# Side-chain preferences of a minibinder against a ricin B lectin domain

The binder covered a surface of short strands and surrounding loops on a ricin B lectin domain-containing protein from Actinomycetes. It was a 78-residue minibinder and met the target through its second and third helices. All structures and effects on binding described here were computed predictions, and none was measured.

Target sequence: MRMNRFMLALTVGTSILALGATAQAAAPRDAAAGPAAGKQVIEISSPDQLPAVGSARPDDAMSANVTYHTTAFTNNHGGKCLDGDLNTINNNGAKVQLWACNGWDNQSWYWTPAPNEPAGYYTVQNGHGWKCLDGDTNTIGNNGAKVQLWACNGWQNQTWAWGGSTLVNADKGQCLDGDLNTINNNGAKVQLWACNGWDNQSWTWH

Starting binder: MKEPLSEEKFREIAREILDEWIEEVLENEDLKTKYEVKESFFIFLKEYLEEVEPNDRGYVFGVAHKFFLEELKKMFGD

Predicted starting complex, target first:
């Protein structure tokens, strides 16, 4: 007998009408161009809610057109938030840093499944002005390569693979890294580095 | 309880994952596109990581991802 129909006492389909209900928090700047435009926004509150690389591709009914929103993305070495620097955030090349978590939109991130990539690959956009997390092409491939915010362009240096605790840039396979020399201070450098298993390359969201 | 693995050992594990995937993929499927190749590898990698200590999974993933990107470039010339 069909066990899964009875085990699904509350079908997921009952929530379909709530798909567009998440837009009230952010003033929609360029609503047609923002990460939430025309998409179901899924608010993430625990580490296992963002599909990692190798996950099964979701069914088309609920996930064909989703973006995931995190209110914070924290480095596990000391717990500071990934932060777009407000002094530079309106320009290409804007600084990405670690900062004490404060709940502001420049510390929130939209994770949109990258087009033509398997599950677990994302474009990552800052909640303040929608620029993409970007590995600088002039330095990428070197330890200490610059991470910045840049107008979204669909390139591999703006494509990120989520590995369950690590974030890997798809261009050269480097890990997102909080610089240990500065990590205890607001404004700490965020960079790309060879993956090494240390907690400054380990991340959690909220 | 267990001694931390060395950097060389992590590279060996990542190489073994890639080599096992190549052997199973080449023997079983005629994958044609980068998308198919990527999906195949990362499903395989995710399953392998279930046997890796949780605290080591991010490291093994990152190194295996890097080795896979090198192999992908050989396959497609990018």

In helix 2 of the starting binder, Y35, K38 and E39 gathered around the target's N116–P118 loop, F42 rested on target V53 and Y121, and K46 lay against G54 and S55. In helix 3, Y59 met the target's C195–G197 loop, F61 and H65 shared target V168, and L69 reached K172. H65 also formed a hydrogen bond with Y121.

Each trial mutated the binder and compared the result with the parent sequence, meaning the best design up to that point.

## Helix 2 and the contact with K172

Trial 1 combined Y35A and E39V, and the predicted effect on binding was a loss. Binder Y35 had formed a hydrogen bond with target R57 and lain along N116, E117 and P118, while E39 also touched P118. The variant could not be placed reliably on the target. Alanine lacks both the ring and the hydroxyl of tyrosine, and valine is shorter than glutamate, so poorer coverage of this loop was a plausible cause, though the two effects could not be separated.

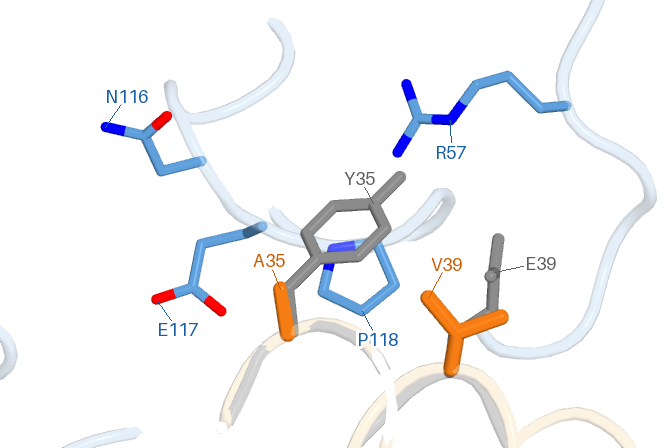
Y35A and E39V laid onto the parent's pose near target R57, N116, E117 and P118, with old side chains in gray, new ones in orange and target residues in blue. Only one of the repeated predictions is pictured each time, with dashes for its possible hydrogen bonds; the text counts only contacts that most of the models share.

Trial 2 paired K38H with F42V and gave weaker predicted binding than the parent sequence. Binder K38 had made a salt bridge with target E117 and leaned on P118, and F42 had covered V53 and Y121. Again no dependable binding arrangement emerged. Histidine is shorter than lysine and mostly uncharged at neutral pH, while valine offers much less hydrophobic surface than phenylalanine. Either change could have been responsible.

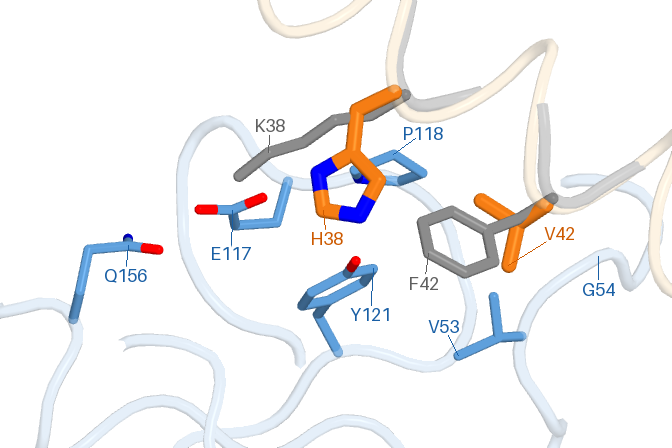
K38H and F42V laid onto the parent's pose, with target V53, E117, P118 and Y121.

In trial 3, L69M decreased the computed affinity. The leucine in helix 3 had rested against target K172, whose side chain offers a hydrocarbon stretch beneath its charged tip. With methionine, the binder's position became uncertain. Both residues are hydrophobic, so the result suggested that leucine's compact, branched shape mattered.

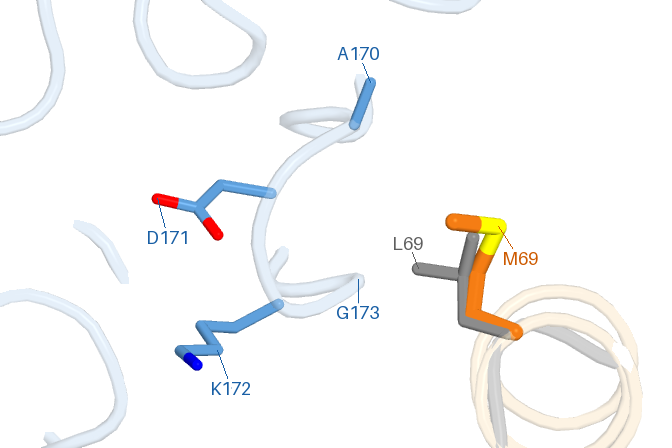
L69M laid onto the parent's pose beside target A170, D171, K172 and G173.

Trial 4, K38Y with L69E, produced a binder predicted to be looser than the parent. Tyrosine removed the positive charge that had paired with target E117, and glutamate replaced the nonpolar contact with K172. A glutamate might in principle pair with that lysine, but the complex was too uncertain to show such a bridge. The starting sequence remained the parent.

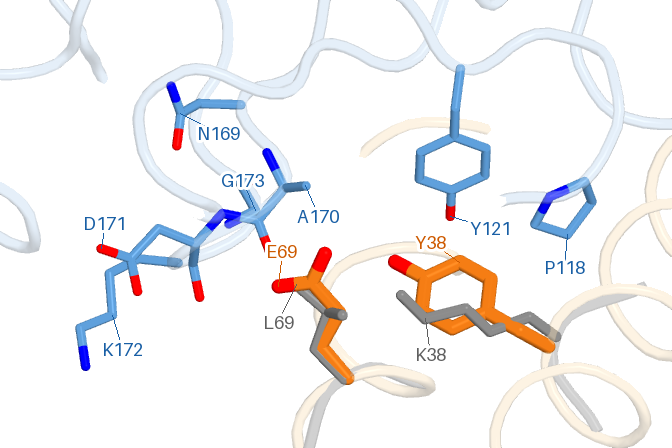
K38Y and L69E laid onto the parent's pose near target P118, Y121 and K172.

## Helix 3 across S165, T166 and V168

Trial 5 introduced G58D, and the modelled interface was far better than the parent's. Binder G58 had only grazed target S165 and T166, whereas aspartate formed a hydrogen bond with S165 and packed against T166. A short carboxylate suits a loop of small hydroxyl-bearing residues, and it probably anchored helix 3 where glycine had no side chain to offer. The binder also shifted, giving up the contact between K46 and target S55 and the hydrogen bond between H65 and target Y121. G58D was carried forward.

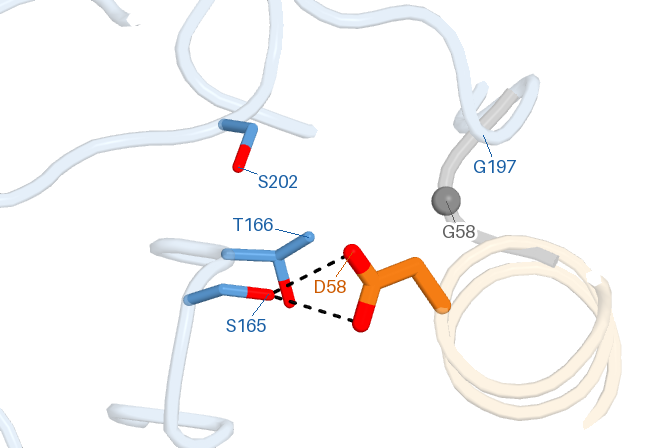
G58D beside target S165 and T166, with G197 and S202 nearby.

In trial 6, H65L appeared to leave the predicted affinity lower. Leucine touched target V168 just as histidine had, although the binder moved somewhat. The contacts therefore did not explain the loss. One possibility was that a flat ring suited this strand surface better than a branched aliphatic group.

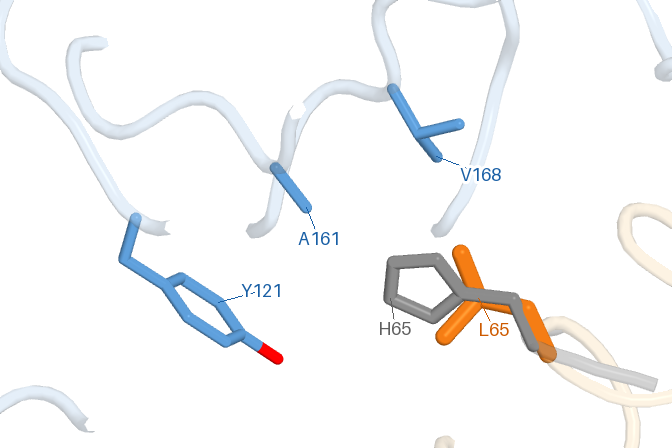
H65L facing target Y121, A161 and V168.

Trial 7 combined D58L and H65W, and the prediction was a large loss of binding. The variant had no reliable placement on the target. Leucine could not keep the aspartate's hydrogen bond with target S165, the interaction that had accompanied the gain in trial 5. Tryptophan may also have been too bulky for the space over V168, but its own effect was not isolated.

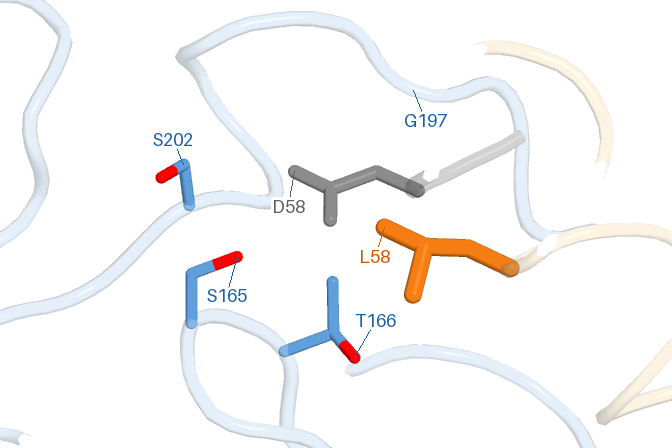
D58L with target S165, T166, G197 and S202.

Trial 8, N55P with H65F, gave stronger predicted binding than the parent sequence. Where histidine had touched only target V168, phenylalanine spread over Y121, A161, V168 and G173. These residues present a largely nonpolar surface, and the small alanine and glycine leave room for a ring. Binder N55 had made no consistent contact, and proline only brushed target G197, which binder Y59 released as the complex shifted.

The broader packing made F65 the likelier contributor, but proline may have helped by stiffening the start of helix 3, and neither mutation was tested alone. Both joined G58D in the parent sequence.

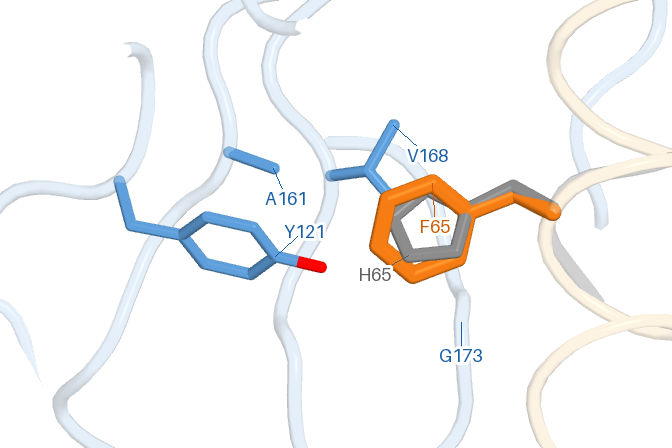
H65F with target Y121, A161, V168 and G173.

In trial 9, Y59F and F61Q together sharply decreased the computed affinity. Binder Y59 had lain against target C195 and N196, and F61 against V53, G163 and V168, but the variant's position could not be established. Y59F removed only a hydroxyl, whereas F61Q put a polar amide on a nonpolar patch. Chemistry pointed more toward F61Q, although the pair could not settle the question.

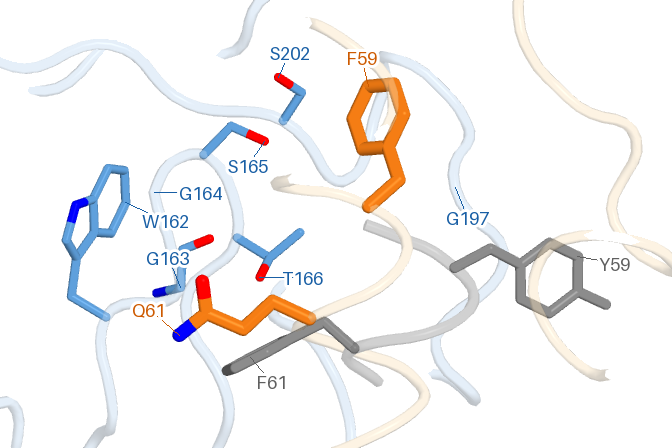
Y59F and F61Q near target G163, S165, T166 and G197.

## The N-terminal loop and the contact with G54

Trial 10, E3K, produced a binder expected to be on par with the parent. Position 3 lay in a loop near the binder's N terminus, and neither residue engaged the target consistently. The charge reversal was presumably too far from the interface to matter, and it was not kept.

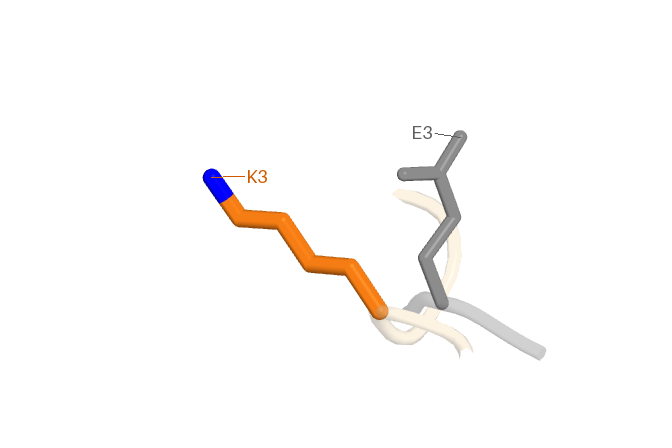
E3K, with no target residue close enough to be drawn.

With I43V in trial 11, the modelled interface was about equal to the parent's. Isoleucine and valine both packed against target G54 from helix 2, suggesting that this contact did not need the extra carbon. The parent retained I43.

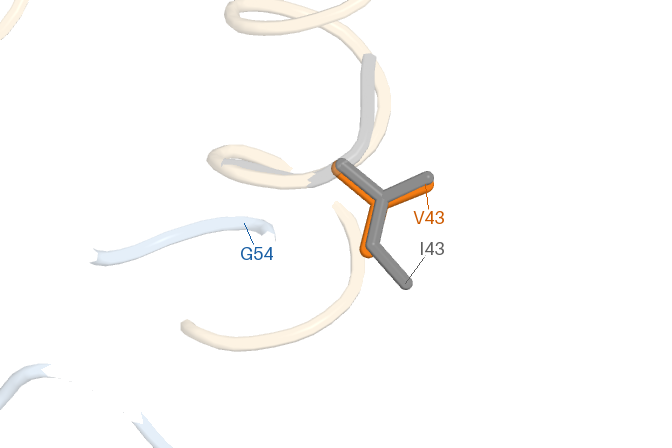
I43V next to target G54.

## The strand surface and its bordering loops

In trial 12, L69Y appeared to leave the predicted affinity much lower. Leucine had touched only target K172. Tyrosine kept that contact, reached A170 and G173, and formed a hydrogen bond with Y121. However, the binder shifted, so that its D58 no longer packed on target T166 and its Y59 exchanged C195 for G197. Making room for the larger ring may have unseated the other end of helix 3, outweighing the local additions.

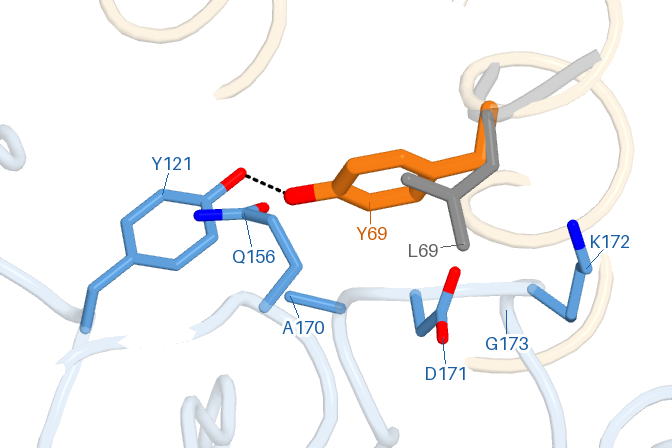
L69Y with target Y121, A170, K172 and G173, the old binder laid onto the new pose.

For F61M in trial 13, the prediction was a large loss of binding. Phenylalanine had packed against target V53, G163 and V168, while methionine only skimmed V53, G163 and T166. Glycine leaves the strand backbone exposed, and a broad, rigid ring probably covered that surface between the valines as a thin, flexible chain could not.

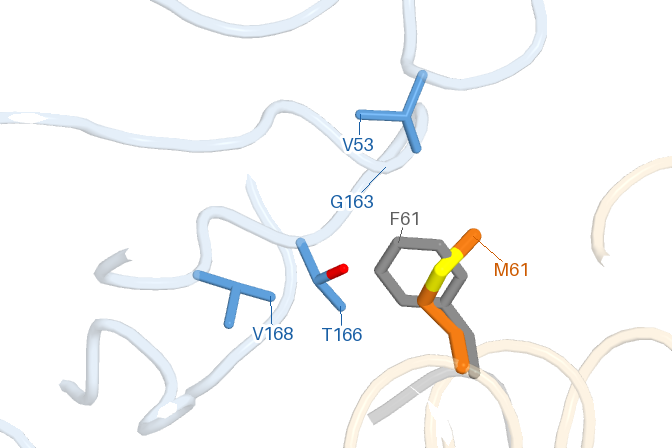
F61M among target V53, G163, T166 and V168.

Trial 14, F61V, gave far weaker predicted binding than the parent sequence. Valine made no consistent contact with the target, and a renewed contact between binder Y59 and target G197 did not compensate. Together with the methionine and glutamine variants, this suggested that position 61 needed the reach and flat face of a ring as well as hydrophobicity.

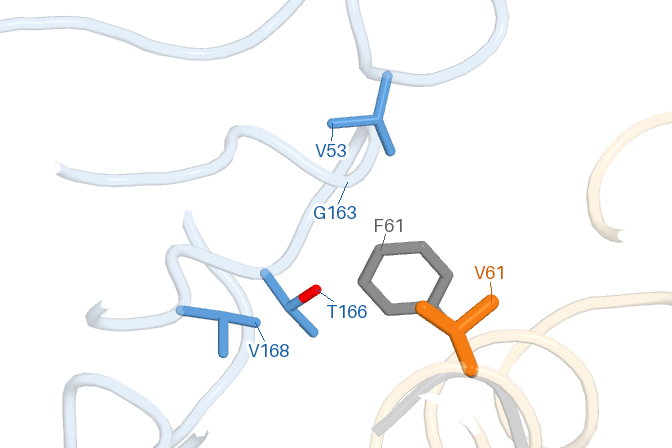
F61V facing target V53, G163, T166 and V168.

In trial 15, K46R left the computed affinity essentially unchanged. Lysine had touched target G54 from helix 2, and arginine touched both G54 and S55. Both side chains are long and positive, and the added contact with this loop apparently contributed little. K46 was retained.

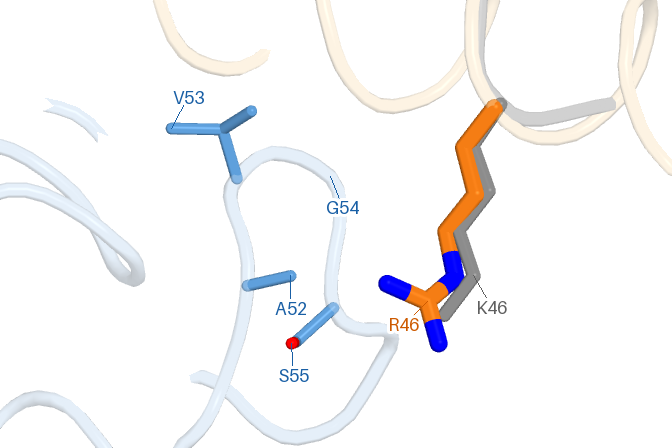
K46R alongside target A52, V53, G54 and S55.

Trial 16, E39D with L69F, produced a binder predicted to be looser than the parent. Aspartate preserved the contact with target P118, while phenylalanine left K172 for Y121, A170 and G173. As the binder moved, its K38 gained a hydrogen bond with target Q156, and its F42 reached G120 and A161. At the same time, binder K46 lost target G54, F61 lost V53 and F65 lost A161. As with tyrosine, a ring at position 69 may have displaced useful packing, although E39D could have shared in the loss.

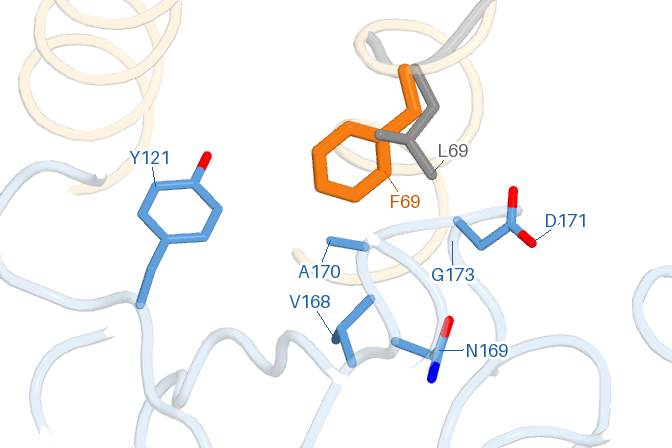
L69F near target Y121, V168, A170 and G173, the old binder laid onto the new pose.

Trial 17 combined K46T and F65N, and the modelled interface was far worse than the parent's. Threonine lost target G54 and only grazed V53. Asparagine gave up the packing across Y121, A161, V168 and G173, retaining just a faint contact with Y121. The binder shifted, with K38 and F42 making the same new contacts as in trial 16 and F61 again losing target V53. Replacing a ring with a small polar group on this nonpolar surface was the likelier cause, but K46T was not tested separately.

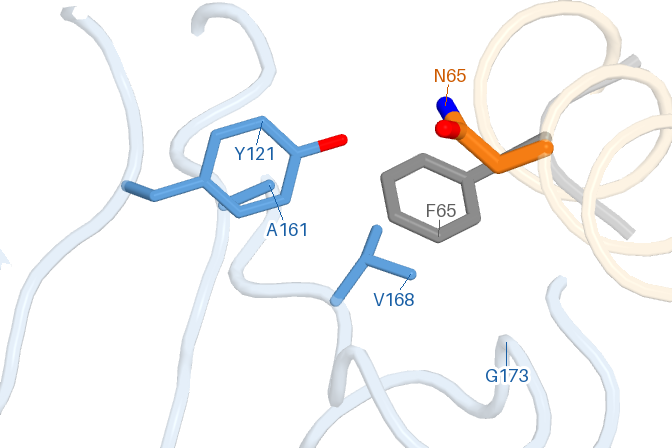
F65N facing target Y121, A161, V168 and G173.

## What the target favored

The best design overall came from trial 8 and carried N55P, G58D and H65F. It was predicted to bind far better than the starting binder, and its interface was modelled with confidence.

Final binder: MKEPLSEEKFREIAREILDEWIEEVLENEDLKTKYEVKESFFIFLKEYLEEVEPPDRDYVFGVAFKFFLEELKKMFGD

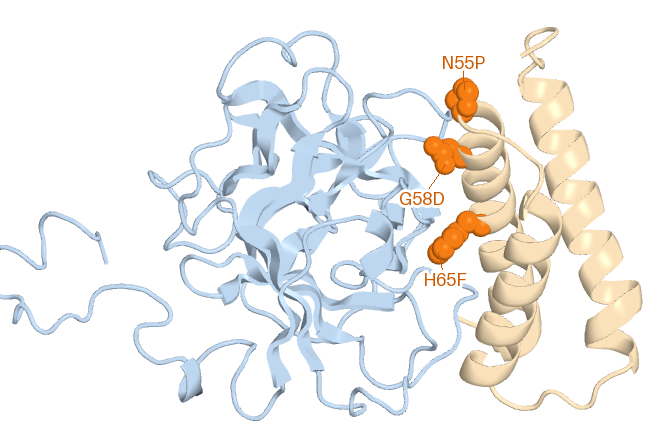
The whole final complex, with the target in pale blue, the binder in pale orange and the side chains that differ from the start as orange spheres.

The predictions favored a helix 3 with a short hydrogen-bond acceptor at position 58, where aspartate met target S165 and T166, and phenylalanines at 61 and 65 covering the nonpolar surface around V168. Leucine at 69, against target K172, fared better than every alternative tried. Y59 lay on the C195–N196 loop, but neither its role nor that of P55 was isolated.

In helix 2, the predictions supported keeping Y35 and E39 on the target's P118 loop, a positive K38 opposite E117, and an aromatic F42 over V53 and Y121, though this evidence came only from paired mutations. Valine at 43, arginine at 46 and lysine at 3 were tolerated without predicted benefit.

The changes to avoid, on these predictions, were small, flexible or polar replacements for the rings at 61 and 65, loss of the polar contact at 58, and an aromatic residue at 69. Added contacts at one position were a poor guide to predicted binding when the binder shifted and gave up packing elsewhere.